The target is the NADH:ubiquinone oxidoreductase intermediate-associated protein 30 domain-containing protein from Paraglaciecola.

Target sequence: MNLFKINENDSWQSVNDGVMGGVSKSQLSHVDKLAVFSGHVSLENNGGFASVNRRVFVSNVRDETQVSIRVMGDGKRYQFRLKAASEKGAPSYGVGFTTEANEWQTFHFKLSEFKATLRGKKVLDAPPLNWLEVKQLGFLISDRQEGDFCLLIDSITLDE

Starting binder: NSISESEKSRAALKRIMIKALEVLKKKGFKKQYRELKSLLKKGKLSARIIAKYLNFINEIIKNQ

Computed backbone of the complex, before any changes:
Amino acid sequence: MNLFKINENDSWQSVNDGVMGGVSKSQLSHVDKLAVFSGHVSLENNGGFASVNRRVFVSNVRDETQVSIRVMGDGKRYQFRLKAASEKGAPSYGVGFTTEANEWQTFHFKLSEFKATLRGKKVLDAPPLNWLEVKQLGFLISDRQEGDFCLLIDSITLDE
Amino acid sequence: NSISESEKSRAALKRIMIKALEVLKKKGFKKQYRELKSLLKKGKLSARIIAKYLNFINEIIKNQ
Repeated sequence: MNLFKINENDSWQSVNDGVMGGVSKSQLSHVDKLAVFSGHVSLENNGGFASVNRRVFVSNVRDETQVSIRVMGDGKRYQFRLKAASEKGAPSYGVGFTTEANEWQTFHFKLSEFKATLRGKKVLDAPPLNWLEVKQLGFLISDRQEGDFCLLIDSITLDE
Repeated sequence: NSISESEKSRAALKRIMIKALEVLKKKGFKKQYRELKSLLKKGKLSARIIAKYLNFINEIIKNQ
């Protein structure tokens, strides 16, 4: 199942550290059949993250199914994130990956590799994530990686 | 298959840099247009270069 098609109806939404007073910026642009997650991470005002998220509908998939992402980065570290509910206050689930600059890479993740967080803090008692409950997916850059960043995204697929 | 991954990487970087170049020209950013065109001519293709010019384009558009 392909969870990502360029120019689909749902738009990407940037969620950055501005909610905490930070000044980091990000956007997702579509170029040809690629998505480009780019921006600038600033550490000012106790900031230090940028993210983009979109809605997704997952059906007819077992929880043992892995997700694969094909990306090209700039040598920085990113997270792939999943969220089961769209309501505020719900935890989000993330898995990290490190990019080799200017090289296409494919990463494979099991649901068990995603770690739950809420407002950047680990949530130890979060319910197990299952694919049929996933409502949003996205990408995050943090870990005080100040400066310009760029992540190209070619595909996000559930392996059958 | 893995042998062609480097070619696919360079092709993707180039396509995005060309698209950014088109926007710089249309919007009249002559300095940035010349800079990016020179990098393309030299074959300097990178995500870092893309970040610089896409971030510039997005900042300028939002401030207009």

Every structure and outcome here is a computed prediction, and none comes from a binding measurement.

## Step 1: positions 15 and 50

The first replacements are p.Arg15Asn + p.Ile50Asp. In the starting binder, Arg15 forms a salt bridge with the target's Asp32, and Ile50 rests against its Cys150.

The modelled interaction gets much weaker, with no reliable placement of the binder. Losing a charge pair and putting a carboxylate at a greasy contact could both hurt. The starting design remains the running best.

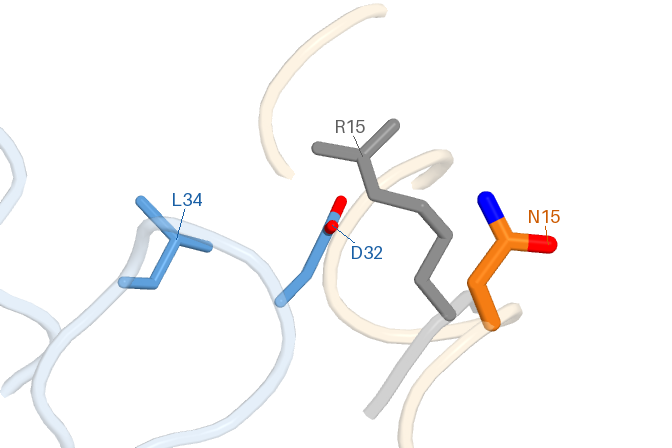
p.Arg15Asn near target Asp32 and Leu34, overlaid on the earlier pose, with the old side chain gray, the new one orange and target residues blue. Here and below, any dashes link polar atoms that lie close in one sampled model; the discussion ignores those that don't recur across predictions.

## Step 2: positions 47 and 52

Next comes p.Ala47Phe + p.Lys52Pro. Ala47 sits against the target's Asp74 and Cys150, its backbone hydrogen-bonded to Asn102, while Lys52 just grazes target Asp148.

The pair greatly weakens the modelled interaction and is dropped. No dependable pose emerges. Phenylalanine may be too large for the site, and proline probably disrupts the binder's third helix.

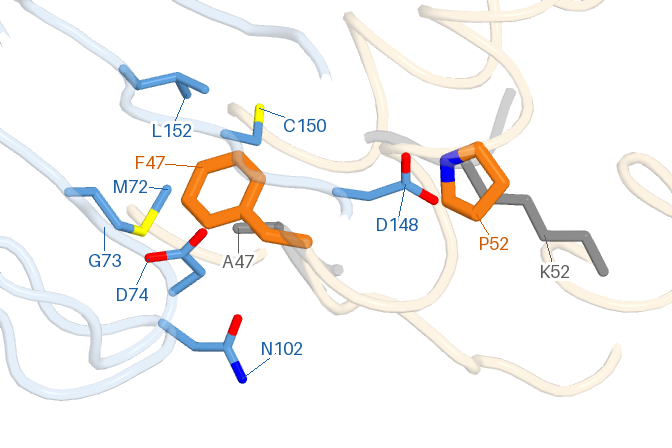
p.Ala47Phe + p.Lys52Pro beside target Met72, Asp74, Asp148 and Cys150.

## Step 3: positions 5 and 15

With p.Glu5Arg + p.Arg15Asp, two charges on the first helix are reversed. Glu5 pairs with the target's Arg70, and Arg15 with its Asp32.

The modelled interaction is far weaker, so neither is kept. Both salt bridges disappear, and each new residue probably faces a like charge. Binder Lys19 takes over target Asp32 and binder Ser6 hydrogen-bonds to target Glu103, apparently without making up the loss.

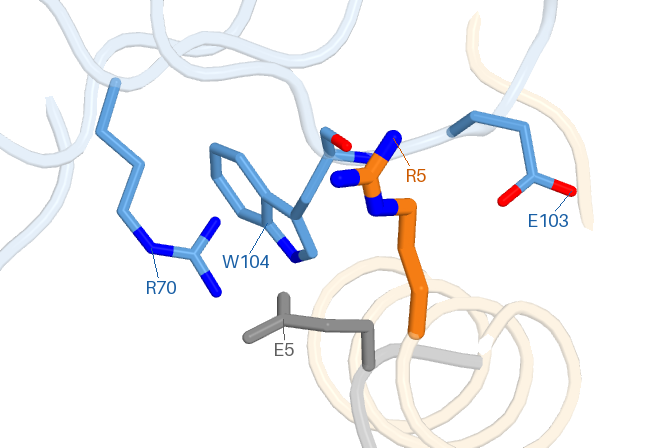
p.Glu5Arg with target Arg70, Glu103 and Trp104.

## Step 4: positions 13 and 15

In p.Leu13Val + p.Arg15Phe, the binder gives up a leucine lying against target Met72 and Asn102, and the arginine paired with target Asp32.

Here the modelled interaction weakens sharply, and the running best stands. Val13 retains only Met72. Phe15 lies against the target's Val31 and Asp32 but cannot form a salt bridge. All three variants lacking Arg15 fare badly, which suggests its charge matters, though each carries a second replacement.

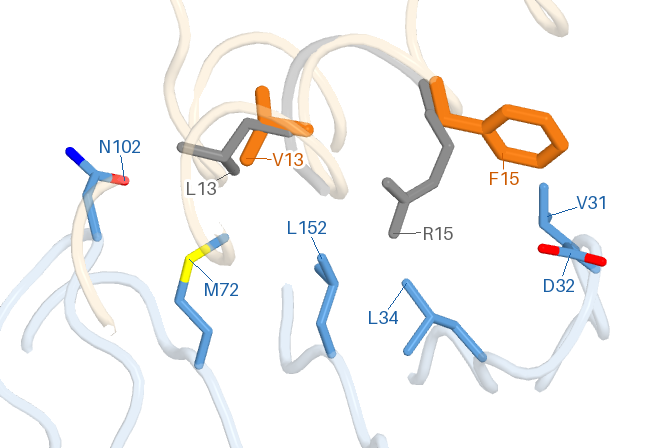
p.Leu13Val + p.Arg15Phe near target Val31, Asp32, Met72 and Asn102.

## Step 5: positions 13 and 59

This step tries p.Leu13Gly + p.Glu59Phe. Leu13 contacts the target's Met72 and Asn102, and Glu59 only brushes its Lys25.

A much weaker modelled interaction rules the pair out. The binder shifts, with Gly13 just reaching target Leu34, Phe59 finding no lasting partner and binder Ala12 leaving target Trp104. Glycine probably costs both packing and helix stability.

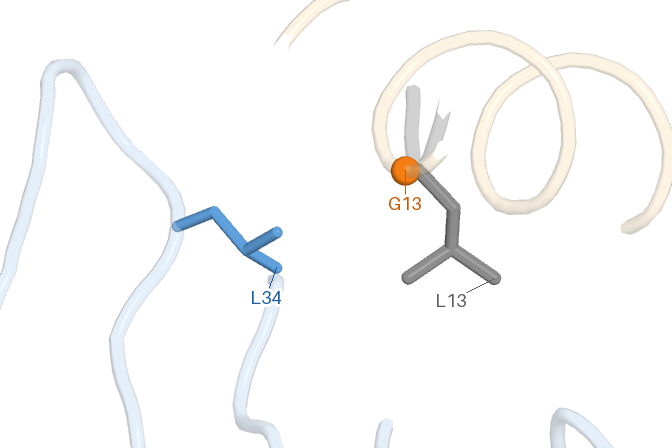
p.Leu13Gly near target Leu34, with the old binder overlaid on the new pose.

## Step 6: positions 52 and 55

The replacements are p.Lys52Thr + p.Asn55Tyr. Lys52 hardly meets the target, whereas Asn55 hydrogen-bonds to target Gln27, Asp148 and the backbone of Gly39.

The modelled interaction becomes far weaker, and both are discarded. The binder has no trustworthy pose. A bulky tyrosine is unlikely to reproduce the bonds of a compact amide, and threonine may also strain the helix.

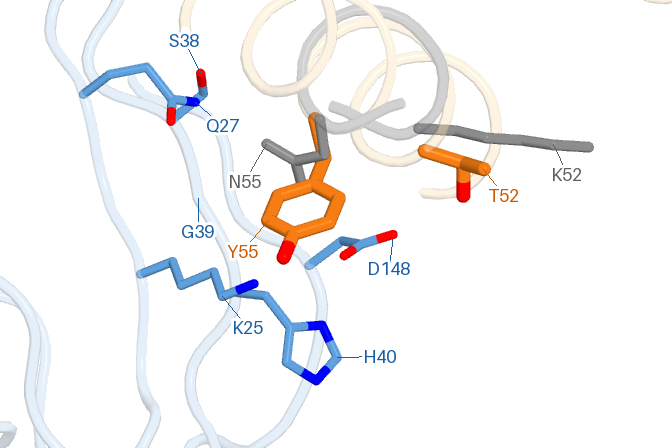
p.Lys52Thr + p.Asn55Tyr, overlaid on the earlier pose, near target Gln27, Gly39 and Asp148.

## Step 7: positions 50 and 54

Now p.Ile50Arg + p.Leu54Phe changes two aliphatic residues that lie against the target's Cys150 and Val36, respectively.

The result is a much weaker modelled interaction, leaving the starting design in place. The binder cannot be positioned with confidence. Charge at 50 may suit this nonpolar patch poorly, as in step 1, and the ring at 54 may crowd it.

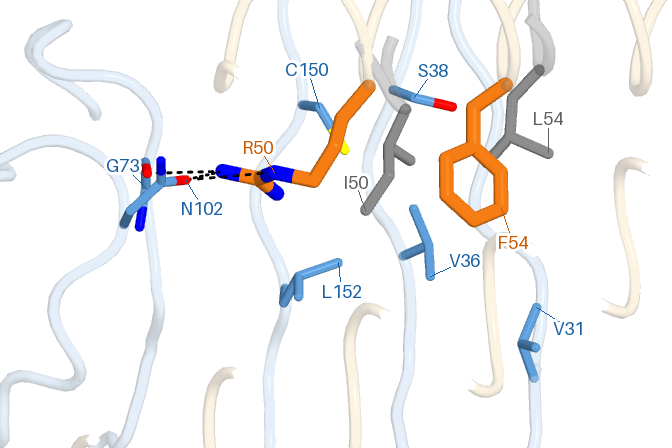
p.Ile50Arg + p.Leu54Phe facing target Val36, Ser38, Cys150 and Leu152.

## Step 8: positions 52 and 58

For p.Lys52Met + p.Asn58Tyr, the old contacts are Lys52's light touch on target Asp148 and Asn58's packing against target Gln27.

The modelled interaction is essentially unchanged, and the pair is not adopted. Met52 and Tyr58 make the same contacts as their predecessors. Neither the lysine's charge nor the asparagine's amide appears essential.

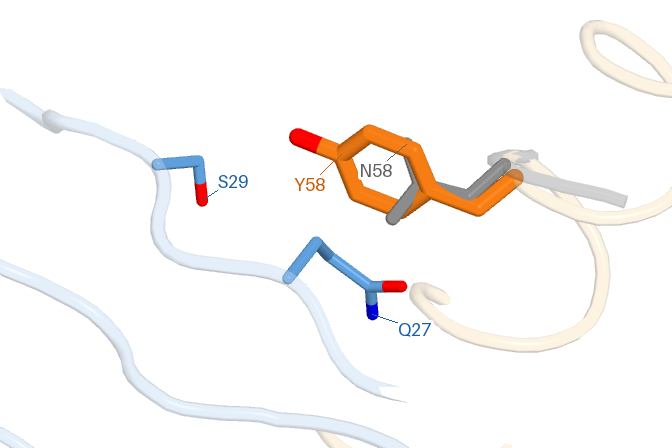
p.Asn58Tyr beside target Gln27 and Ser29.

## Step 9: positions 6 and 47

Next is p.Ser6Lys + p.Ala47Val. Ser6 has no consistent partner, while Ala47 meets the target's Asp74, Cys150 and Asn102.

The modelled interaction gets stronger, and this becomes the running best. Val47 keeps those contacts and adds target Met72 and Gly73, while Lys6 only skims target Glu103. Binder Ile50 and Ala51 lose their packing against target Cys150 and Phe149, respectively. Better filling by valine is a plausible reason for the gain, although it is not tested alone.

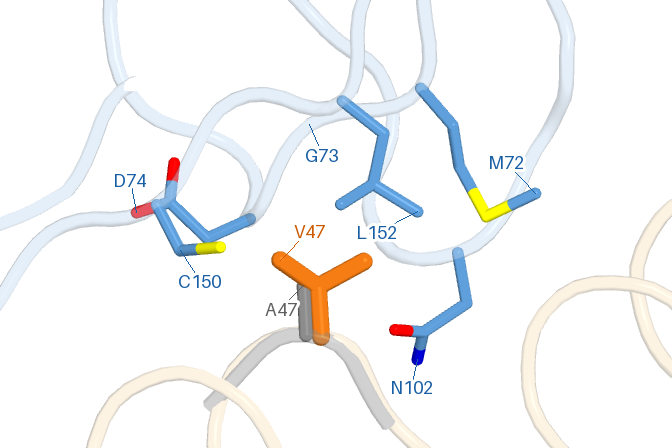
p.Ala47Val among target Met72, Gly73, Asp74, Asn102 and Cys150.

## Step 10: positions 9 and 47

The pair here is p.Ser9Ala + p.Val47Phe. Ser9 hydrogen-bonds to the backbone of target Trp104, and Val47 occupies the site lined by target Met72, Gly73, Asp74 and Cys150.

This makes the modelled interaction much weaker and is not kept. Ala9 trades the hydrogen bond for packing on Met72. Phe47 reaches as far as target Leu152 but loses the backbone bond to target Asn102. The ring may be oversized, which would also fit step 2.

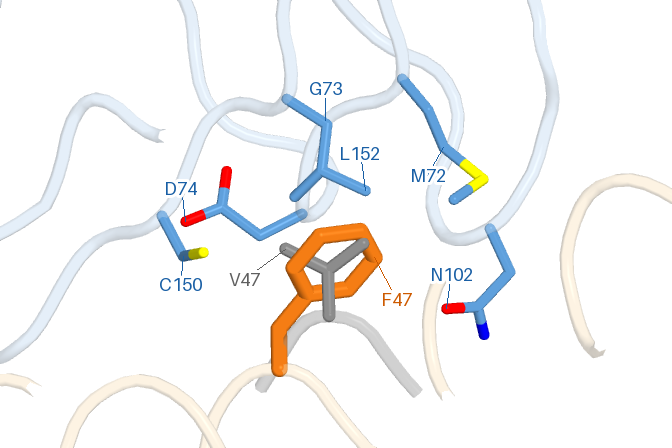
p.Val47Phe with target Met72, Asn102, Cys150 and Leu152.

## Step 11: positions 9 and 54

In p.Ser9Ala + p.Leu54Gln, the serine bonded to target Trp104 is replaced along with the leucine resting on target Val36.

A stronger modelled interaction makes this the new running best. Ala9 again lies against target Met72, and Gln54 lightly touches target Ser29, Val36 and Ser38. Alanine favors helices and glutamine may suit the neighboring serines, but their shares are unclear. Since Ala9 is acceptable here, Phe47 is the likely cause of the loss in step 10.

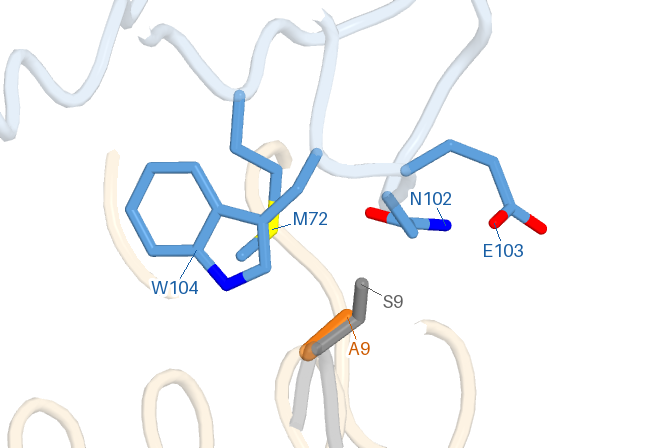
p.Ser9Ala near target Met72 and Trp104.

## Step 12: positions 9 and 47

With p.Ala9Ser + p.Val47Thr, two hydroxyls enter. Both old residues touch target Met72, and Val47 also meets target Gly73, Asp74, Asn102 and Cys150.

The modelled interaction stays about level, so Ala9 and Val47 remain. Ser9 recovers its bond to target Trp104. Thr47 keeps valine's contacts and adds a hydrogen bond to Asn102. The extra bonds bring no net gain, perhaps because burying hydroxyls has a cost. Size seems to count more than polarity at 47.

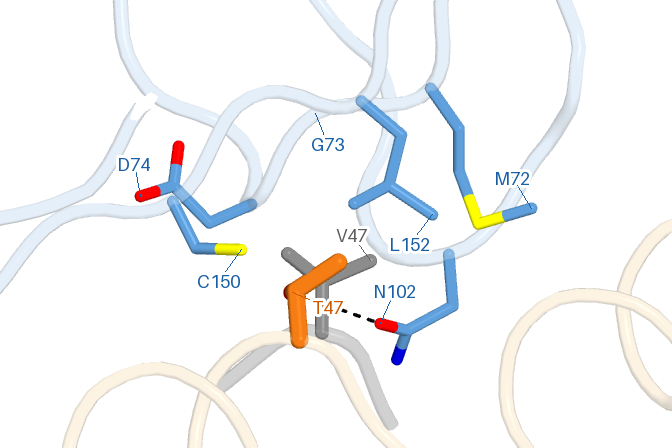
p.Val47Thr beside target Met72, Asp74, Asn102 and Cys150.

## Step 13: positions 13 and 16

This step makes p.Leu13Ala + p.Ile16Val. Leu13 leans on the target's Met72, and Ile16 on its Val31, Leu34 and Leu152.

The modelled interaction gets weaker, and the running best holds. Ala13 scarcely reaches Met72, and Val16 keeps only Val31. The shorter side chains probably leave this nonpolar surface less well covered.

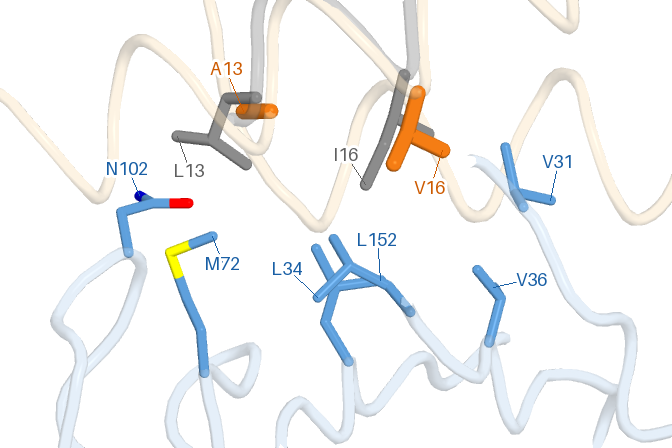
p.Leu13Ala + p.Ile16Val facing target Val31, Leu34, Met72 and Leu152.

## Step 14: positions 51 and 58

Next comes p.Ala51Gly + p.Asn58Ala. Ala51 grazes the target's Asp148, Phe149 and Cys150, and Asn58 lies against its Gln27.

The modelled interaction strengthens, and both replacements join the running best. Gly51 brushes target Ser38 and Cys150, and Ala58 still meets Gln27. Binder Val47 and Ile50 gain target Leu152, while binder Ile16 loses it and Asn55 loses its bond to target Asp148. Less bulk may let the third helix settle more comfortably, though neither replacement is isolated.

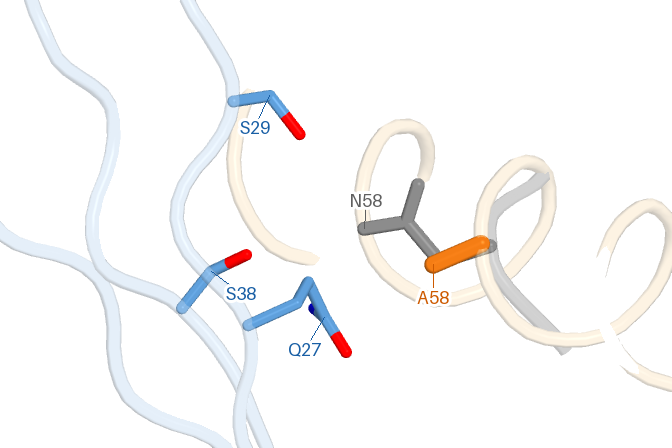
p.Asn58Ala near target Gln27, Ser29 and Ser38.

## Step 15: positions 3 and 23

The pair p.Ile3Met + p.Val23Thr alters two first-helix residues with no regular target contact.

No real change appears in the modelled interaction, and neither is retained. The new side chains also stay clear of the target, which probably explains it.

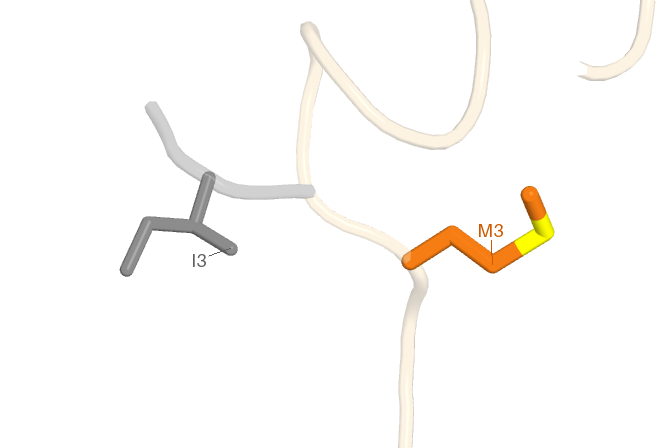
p.Ile3Met, with the old binder overlaid on the new pose and no target residue near enough to show.

## Step 16: positions 13 and 48

In p.Leu13Met + p.Arg48Ala, the leucine touches target Met72 and the arginine has no stable target partner.

The modelled interaction holds roughly steady, as does the running best. Met13 reaches the target's Met72 and Asn102, and Ala48 just touches Asn102. Methionine seems long enough to do leucine's job, unlike the shorter residues tried here.

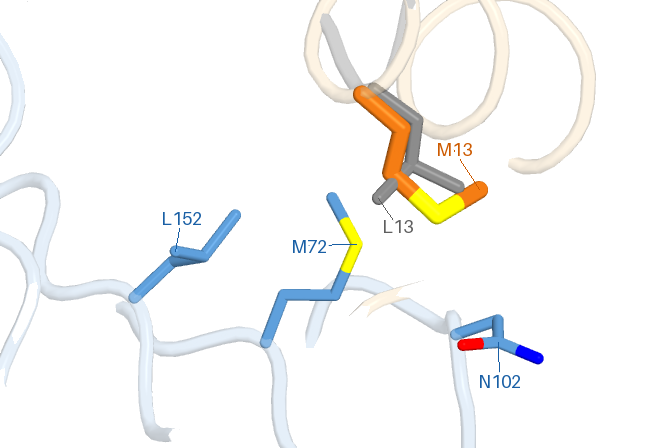
p.Leu13Met with target Met72, Asn102 and Leu152.

## Step 17: positions 16 and 61

The replacements are p.Ile16Val + p.Ile61Lys. Ile16 contacts the target's Val31, Asp32 and Leu34, while Ile61 has no persistent target contact.

Again the modelled interaction is about the same, and the pair is left out. Val16 keeps only Val31, Lys61 stays off the target, and binder Ile50 regains target Cys150. Tolerance of Val16 points to Ala13 as the main problem in step 13, although the background differs.

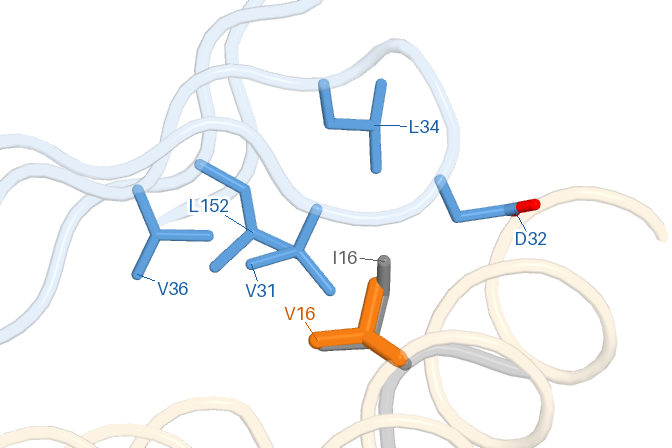
p.Ile16Val near target Val31, Asp32 and Leu34.

## The resulting design

The best design overall comes from step 14 and carries p.Ser6Lys + p.Ser9Ala + p.Ala47Val + p.Ala51Gly + p.Leu54Gln + p.Asn58Ala. Its modelled interaction is much stronger than that of the starting binder, and its interface is predicted with confidence.

Final binder: NSISEKEKARAALKRIMIKALEVLKKKGFKKQYRELKSLLKKGKLSVRIIGKYQNFIAEIIKNQ

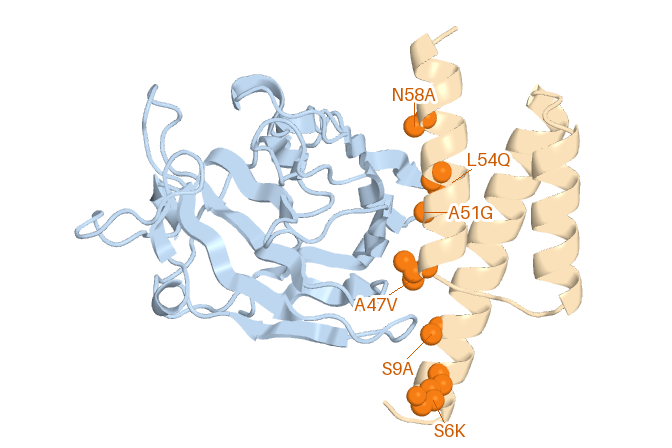
The whole final complex, with the target pale blue, the binder pale orange and side chains that differ from the start as orange spheres.

## What the target wants

Because replacements come in pairs, these preferences are inferences. On the binder's first helix, the predictions favor an acid at 5 facing target Arg70 and arginine at 15 facing target Asp32. Between them, they favor a small residue at 9 and leucine or methionine at 13 against target Met72. Isoleucine or valine at 16 covers target Val31.

On the third helix, they favor valine or threonine at 47, with its backbone bonded to target Asn102, and isoleucine at 50 near target Cys150 and Leu152. Asn55 supplies hydrogen bonds to target Gln27, Ser38 and Gly39. Glycine at 51, glutamine at 54 and alanine at 58 go with predicted gains, although 58 also accepts tyrosine.

The predictions argue against breaking the salt bridges at 5 and 15, shortening 13, placing a charge at 50 or proline at 52, and putting aromatic rings at 47, 54 or 55.